Fitting a minibinder to a helical WXG100 protein

How does a small protein grip a long surface that is partly oily and partly charged? That is the problem posed by a WXG100 family type VII secretion target from Nocardia, whose helices mix aromatic rings, leucines and methionines with arginines, histidines and acidic residues. Covering a greasy side chain generally pays, while covering a polar one carries a cost unless something replaces the water it loses.

The target sequence is: MAHRYDLAAMERFVTDLDGHIRRLSGMHEAVGRSAADLRPHFVGDGGDGFSTAHADWQSDSGKRLDELRTLRTQVHTAHRNYAEAERLNREIFGFAG

The starting binder, a helical protein of 94 residues, is: MEEALKKVEKYLELFRESVEKLVEAIAAGNAKAFEKYHRKALKYLNKALSVVLDYARENPDAADDISRLLLIVVEVGEEEIKKFEEALKKELKE

Co-folded model of the target and the binder:
Amino acid sequence: MAHRYDLAAMERFVTDLDGHIRRLSGMHEAVGRSAADLRPHFVGDGGDGFSTAHADWQSDSGKRLDELRTLRTQVHTAHRNYAEAERLNREIFGFAG
Amino acid sequence: MEEALKKVEKYLELFRESVEKLVEAIAAGNAKAFEKYHRKALKYLNKALSVVLDYARENPDAADDISRLLLIVVEVGEEEIKKFEEALKKELKE
Repeated sequence: MAHRYDLAAMERFVTDLDGHIRRLSGMHEAVGRSAADLRPHFVGDGGDGFSTAHADWQSDSGKRLDELRTLRTQVHTAHRNYAEAERLNREIFGFAG
Repeated sequence: MEEALKKVEKYLELFRESVEKLVEAIAAGNAKAFEKYHRKALKYLNKALSVVLDYARENPDAADDISRLLLIVVEVGEEEIKKFEEALKKELKE
């Protein structure tokens, strides 16, 4: 089982995922700002269709970001639990590993 | 991972095509085309993300592969959103 030997890989993954989430969150916000800037230029059916499409995207994109944050948290928790177990094992029993 | 990568690339190609038409709609002042391709572009970006999330659920130990797939989506997403924003800035300044 390679999980014990992959602590560094788990840490890198969490770091990379944090960066990816930040960039996707930035895109989510940029689209939101662009939608707000464009809203006054659309009236009637054109504006209603635009508002509906943007709201659907906001909801779907938000769910995807939450799923990524959940994945990030799960991996981070696993990493901390694995590292804590190894620390406690050395502290309590004095094993070299 | 090769299957997931092909799906991601397929949806990102559809995303690029949709953004191209979206930029054209902005330049033409075509509200119907804008609404249509704005919806399509956002749909395909979300579909590409969903492929990565599905892959992650099926392959929880494949951290490097998940990160690589996600990076592809992020890089293409940022590139195309810049094109969208540039087209908007040009039209809103007029």

All structures and outcomes here are computed predictions, plausible but untested by experiment. Each mutant is built on and compared with the best design so far, called the incumbent.

Is F34V, in the binder's second helix, likely to make it stickier toward the target? Yes, likely stickier, and this mutant becomes the incumbent. The phenylalanine lies against target L38, F42 and F50. Valine keeps L38 and F42 but lets go of F50, while binder L42 gains a backbone hydrogen bond to target W57. The smaller side chain may let the helix settle more comfortably.

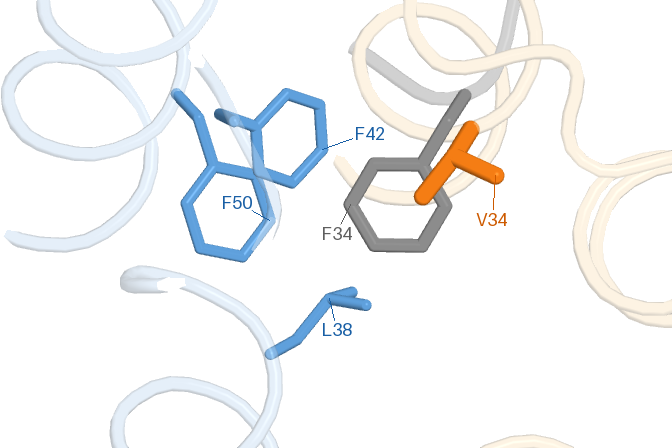
F34V, with the old side chain in gray, the new one in orange and target L38, F42 and F50 in blue. The close-ups each come from a single predicted structure, whose polar contacts are dashed; only those that persist from model to model count as bonds in the text.

Is L70H, in the third helix, tolerated without loss of affinity? No, predicted affinity falls sharply. The leucine nestles against target H20 and L68, but with histidine the binder cannot be placed reliably, so its contacts are unknown. Burying a polar ring in a spot suited to hydrocarbon is a plausible cause.

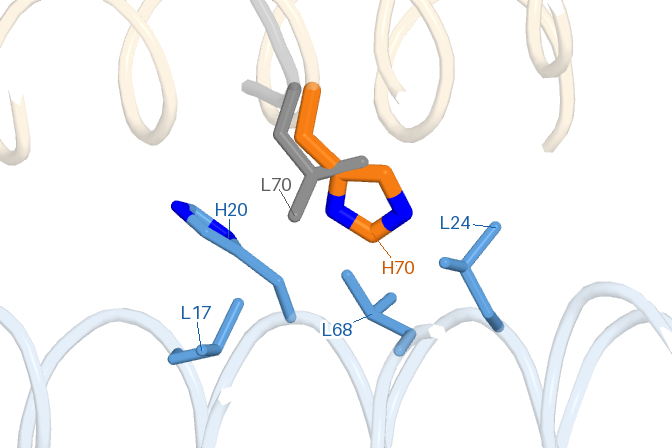
L70H laid onto the earlier design's pose, near target L17, H20, L24 and L68.

Is the second-helix mutant L49W a stronger binder than the incumbent? No, it is predicted to be far weaker. Leucine rests on target R64, and tryptophan reaches L24 and L65 as well. Touching more of the target does not guarantee a better fit, and the double ring may be too bulky here.

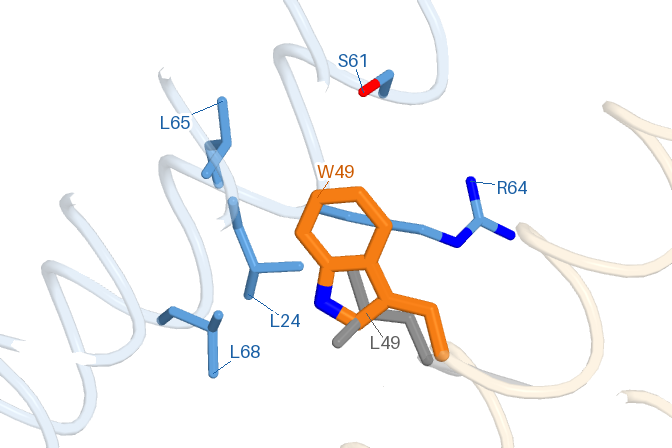
L49W among target L24, S61, R64, L65 and L68.

Is I81F, in the third helix, likely to make the binder stickier? No, likely less sticky. Both side chains meet target M27 and V31, but contacts shift elsewhere: binder E35 and H38 lose target F50, for example, and binder R39 loses target A53. The larger ring may disturb how the neighboring helix sits.

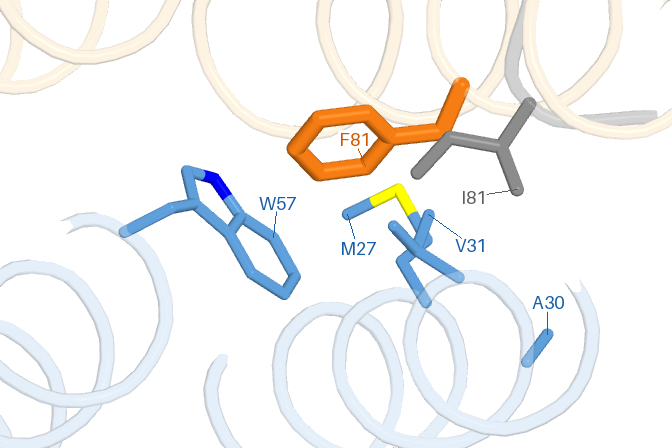
I81F with target M27, A30, V31 and W57.

Can the second helix take L53Y without losing affinity? No, the model predicts a loss. Leucine touches target R64, E67 and L68, whereas tyrosine misses E67. Farther off, binder S67 loses target F13 and its hydrogen bond to D16, suggesting that making room for the ring unsettles other contacts.

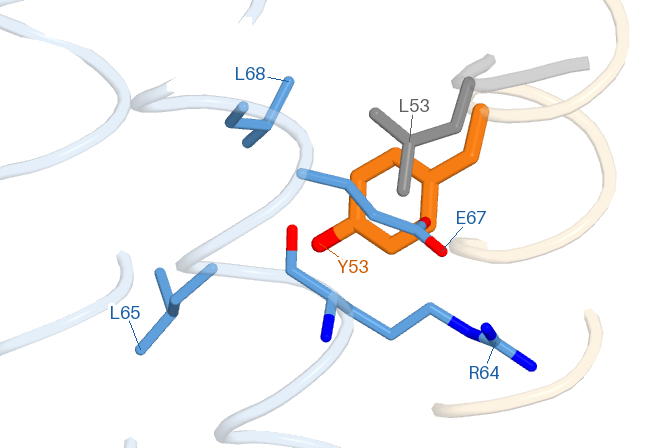
L53Y beside target R64, L65, E67 and L68.

Does N46H, also in the second helix, give a stronger binder than the incumbent? No, a weaker one is expected. Asparagine only grazes target W57, D60, S61 and R64, and histidine just brushes W57 and R64. Binder L49 loses its contact with R64, so the rigid ring may disturb a neighbor while adding little itself.

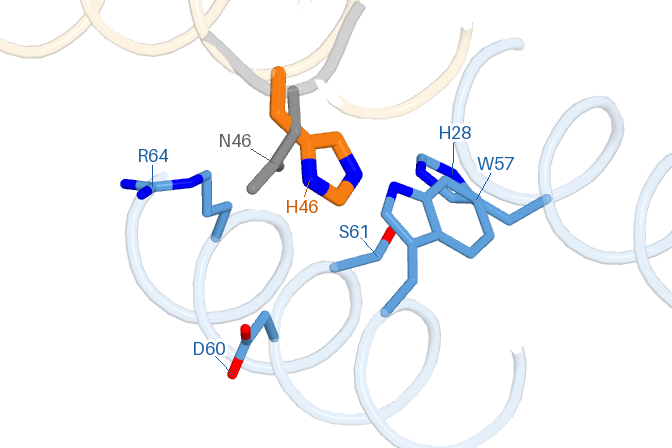
N46H near target H28, W57, D60, S61 and R64.

Is L53K likely to make the binder stickier? No, it likely sticks less well. Lysine forms a salt bridge with target E67 and touches target L71, but leucine's contacts with R64 and L68 disappear and the binder sits differently. The charge pair apparently cannot make up for the lost packing.

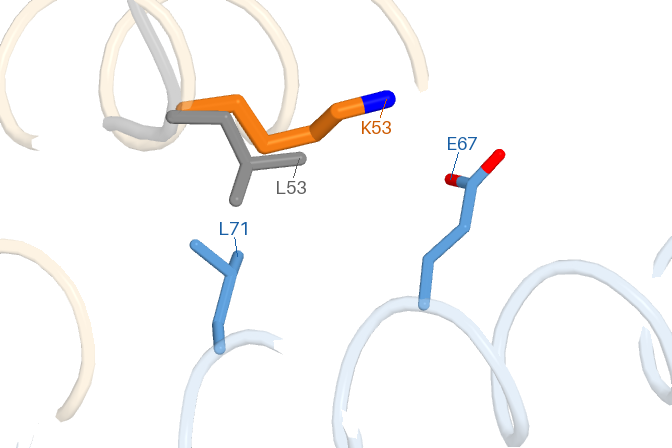
L53K with target E67 and L71, the old binder laid onto the new pose.

Is the third-helix combination S67L/L71Y/V74F tolerated? No, much of the predicted affinity is lost. Serine donates or accepts hydrogen bonds with target D16 and H20, which leucine's side chain cannot do. Tyrosine at 71 only skims target H20, where leucine sits snugly, and phenylalanine at 74 keeps valine's partners, target H20, R23 and L24. The lost hydrogen bonds are a reasonable suspect, but no replacement can be blamed alone.

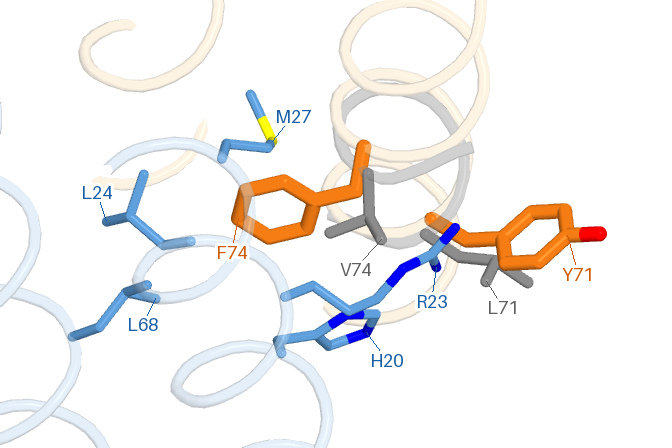
V74F and L71Y with target H20, R23, L24, M27 and L68.

Is N46E/L71Q/L92Y a stronger binder than the incumbent? No, it is modelled as equivalent and is not kept. Glutamate at 46 forms a salt bridge with target R64, and glutamine at 71 stays against target H20. Near the end of the third helix, tyrosine at 92 keeps target H41 and trades D37 for L38 and F42. The effects may be small or may cancel.

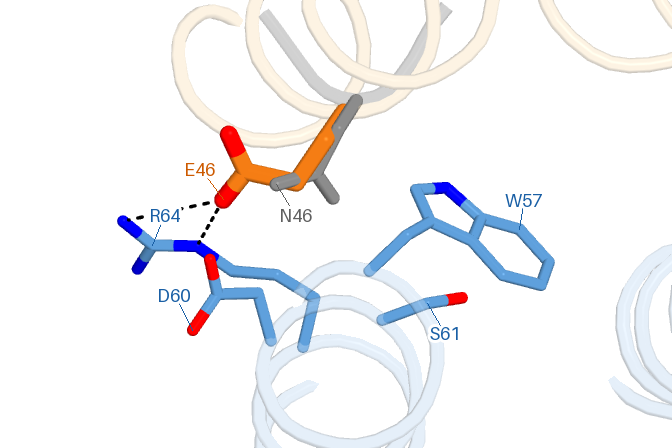
N46E with target W57, D60, S61 and R64.

Is N46M likely to add stickiness? No, binding is likely unchanged, and the incumbent stays. Flexible methionine settles against target W57 and S61, which asparagine hardly reaches, but binder L42 loses its backbone hydrogen bond to W57. The exchange seems to be an even one.

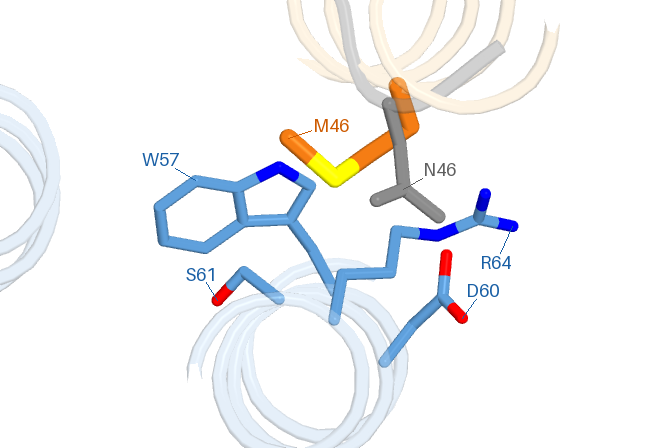
N46M beside target W57, D60, S61 and R64.

Does affinity survive L42H/A63V/E78R? Not fully, as it is predicted to drop. In the second helix, histidine at 42 hydrogen-bonds to target W57 and meets D60 but loses V31. In the third, valine at 63 adds target A9 to alanine's contact with F13, while arginine at 78 gives up the salt bridge to target R23. Repulsion between the arginines could contribute, though the replacements cannot be separated.

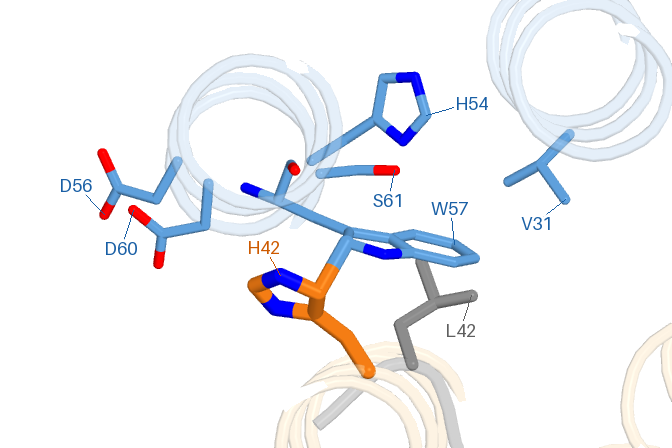
L42H among target V31, H54, D56, W57, D60 and S61.

Is the A63Y mutant a stronger binder than the incumbent? Yes, it is predicted to be far stronger, and it takes over. Alanine reaches only target F13, while tyrosine spreads across A9, M10, F13 and V75. The broad ring probably covers a hydrophobic patch that a methyl group leaves mostly bare.

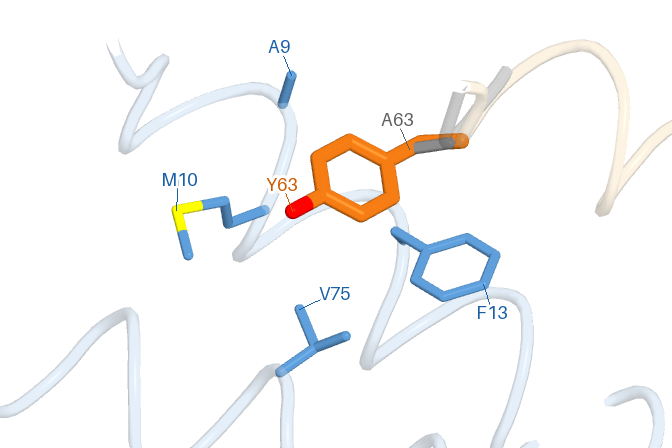
A63Y with target A9, M10, F13 and V75.

Is E78Q likely to make this new incumbent stickier? No, likely no different, so glutamate stays. Glutamine still lies against target R23 and M27, with a hydrogen bond to R23 in place of the salt bridge. Binder E75 now pairs with that arginine, which may compensate for the missing charge.

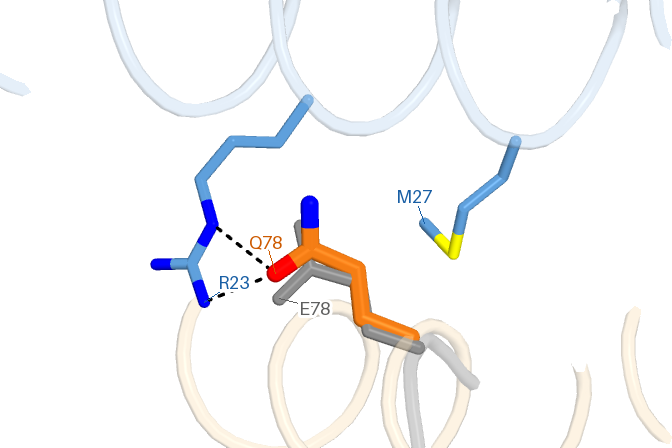
E78Q beside target R23 and M27.

Is L70I tolerated without loss of affinity? Yes, computed affinity is about the same, though the replacement is not carried forward. Isoleucine keeps target H20 but loses L68, and binder S67 and V74 shed some contacts too. Set beside the histidine result, this suggests that aliphatic character matters more at 70 than exact shape.

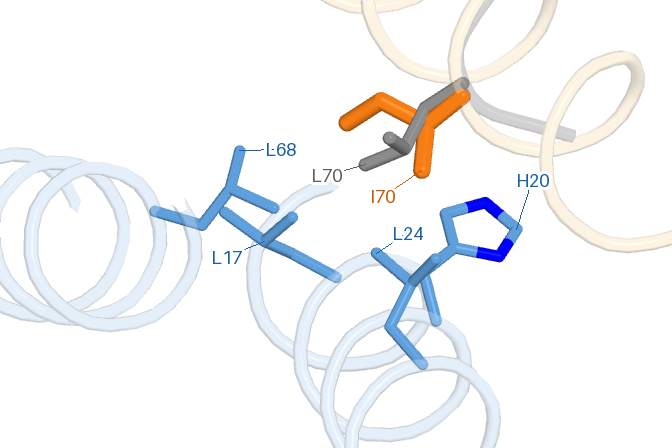
L70I with target L17, H20, L24 and L68.

Does E75D, in the third helix, bind more strongly than the incumbent? No, the two are predicted to be equivalent, and the incumbent stands. Glutamate makes only glancing contact with target R23, while the shorter aspartate forms a salt bridge. That arginine already pairs with binder E78, so another acid may have little to offer.

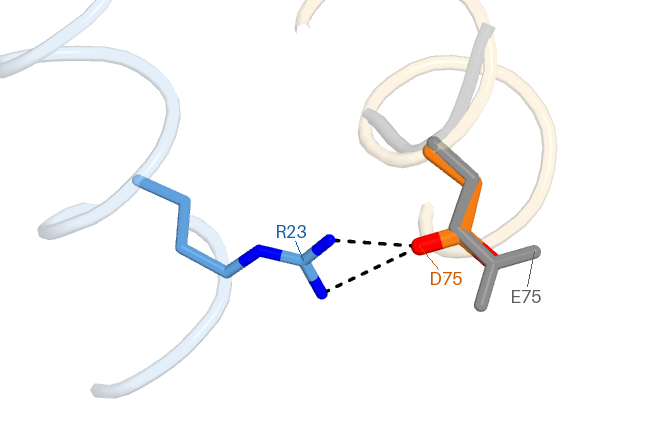
E75D next to target R23.

Is L42I likely to make the binder stickier? No, likely less sticky. Leucine touches target V31 and W57 and makes a backbone hydrogen bond to W57. Isoleucine retains only the packing against W57, and binder E35 loses target F42. A side chain that branches right beside the backbone may hinder the helix's close approach.

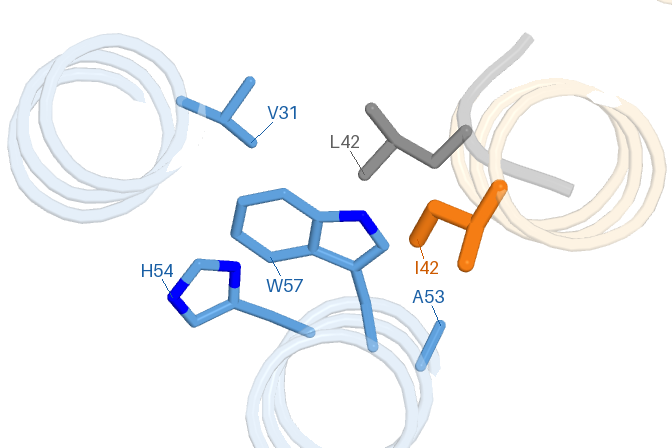
L42I with target V31, A53, H54 and W57.

Can the second helix accept V34A/H38F/L49I without losing affinity? Yes, predicted affinity holds level, and the incumbent remains. Alanine at 34 keeps target F42 and swaps L38 for F50. Phenylalanine at 38 extends beyond histidine's contact with target F50 to V31, A35 and A53, and isoleucine at 49 stays on target R64. The wider hydrophobic coverage brings no net gain in this combination.

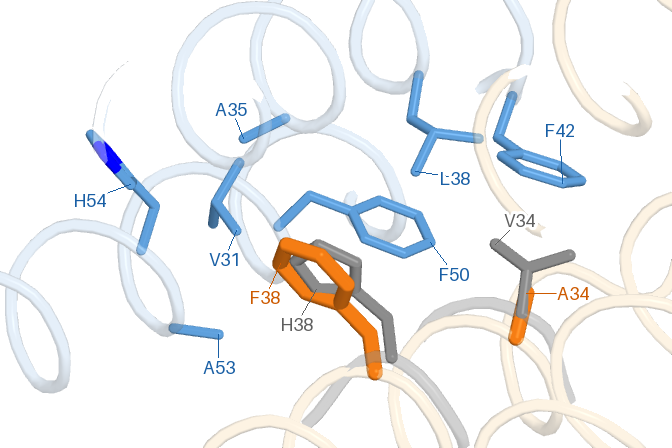
H38F and V34A among target V31, A35, L38, F42, F50, A53 and H54.

Is L42G/L88V/E91K a stronger binder than the incumbent? Yes, it is predicted to be stronger, and all three replacements are kept. Glycine at 42 scarcely meets target W57, but F15, from the binder's first helix, now lies against that ring, and binder I26 reaches target L38. In the third helix, valine at 88 keeps target S34 and L38, and lysine at 91 brushes target H41 where glutamate has no steady partner. Trimming side chains may let the first helix move in, but the credit belongs to the set.

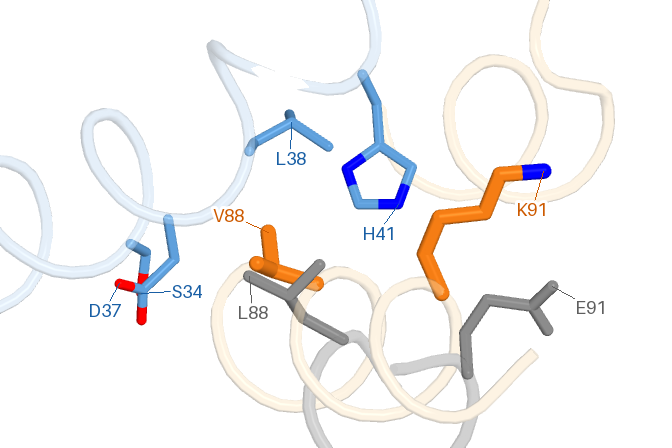
L88V and E91K with target S34, D37, L38 and H41.

Is A41F, in the second helix, likely to increase stickiness? No, it likely makes no difference, and alanine stays. Alanine touches target W57, whereas phenylalanine meets V31. Binder R57 gains a salt bridge to target E67, but binder F15 loses W57 and binder N46 loses a hydrogen bond to target R64. Gains and losses appear to balance.

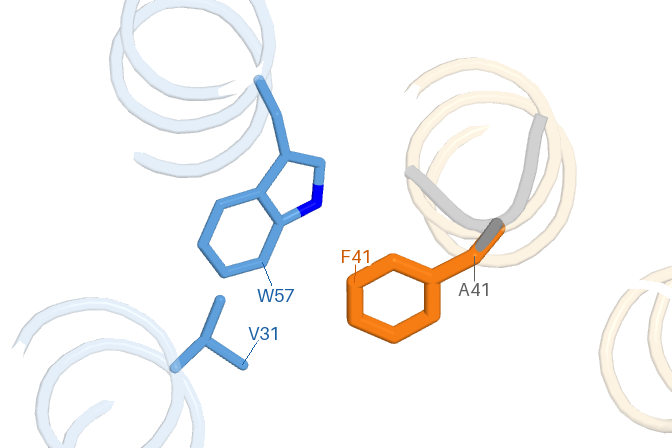
A41F beside target V31 and W57.

The best design overall carries F34V/L42G/A63Y/L88V/E91K. Its interface is modelled with confidence, and it is predicted to bind far better than the starting design.

Its sequence is: MEEALKKVEKYLELFRESVEKLVEAIAAGNAKAVEKYHRKAGKYLNKALSVVLDYARENPDAYDDISRLLLIVVEVGEEEIKKFEEAVKKKLKE

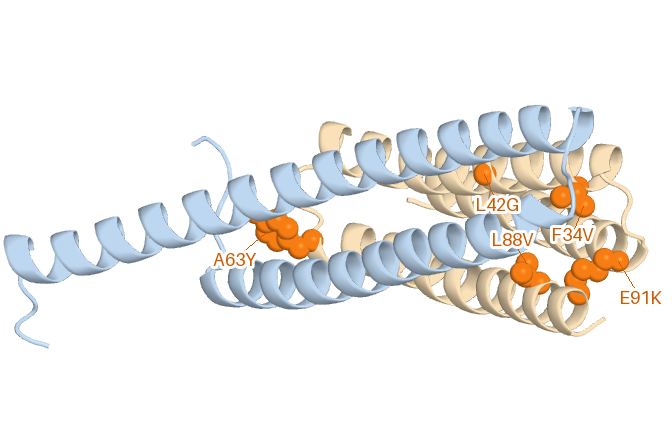
The whole final complex, with the target in pale blue, the binder in pale orange and side chains that differ from the start as orange spheres.

What does this target want from a binder? The predictions favor an interface carried by the second and third helices, with bulk placed selectively. Binder position 63 suits a large aromatic side chain that can cover target A9, M10, F13 and V75. Binder positions 49, 53, 70 and 81 favor medium-sized aliphatic residues, and the ring tried at each lowers predicted affinity, as does lysine at 53. Facing target F42 and F50, binder position 34 does better with valine than with phenylalanine. Near target W57, isoleucine at binder position 42 is disfavored, while glycine works as part of a combination that brings the first helix into contact.

Along the polar parts of the site, the predictions favor an acid or amide at binder position 78, opposite target R23, and more tentatively a small hydrogen-bonding residue at 67, opposite target D16 and H20. Reversing the charge at 78 or making 67 greasy looks risky, although both appear only in combinations. Above all, the predictions argue against adding contacts for their own sake, since extra salt bridges bring no evident gain here and a bigger side chain can unsettle packing well beyond its own neighbors.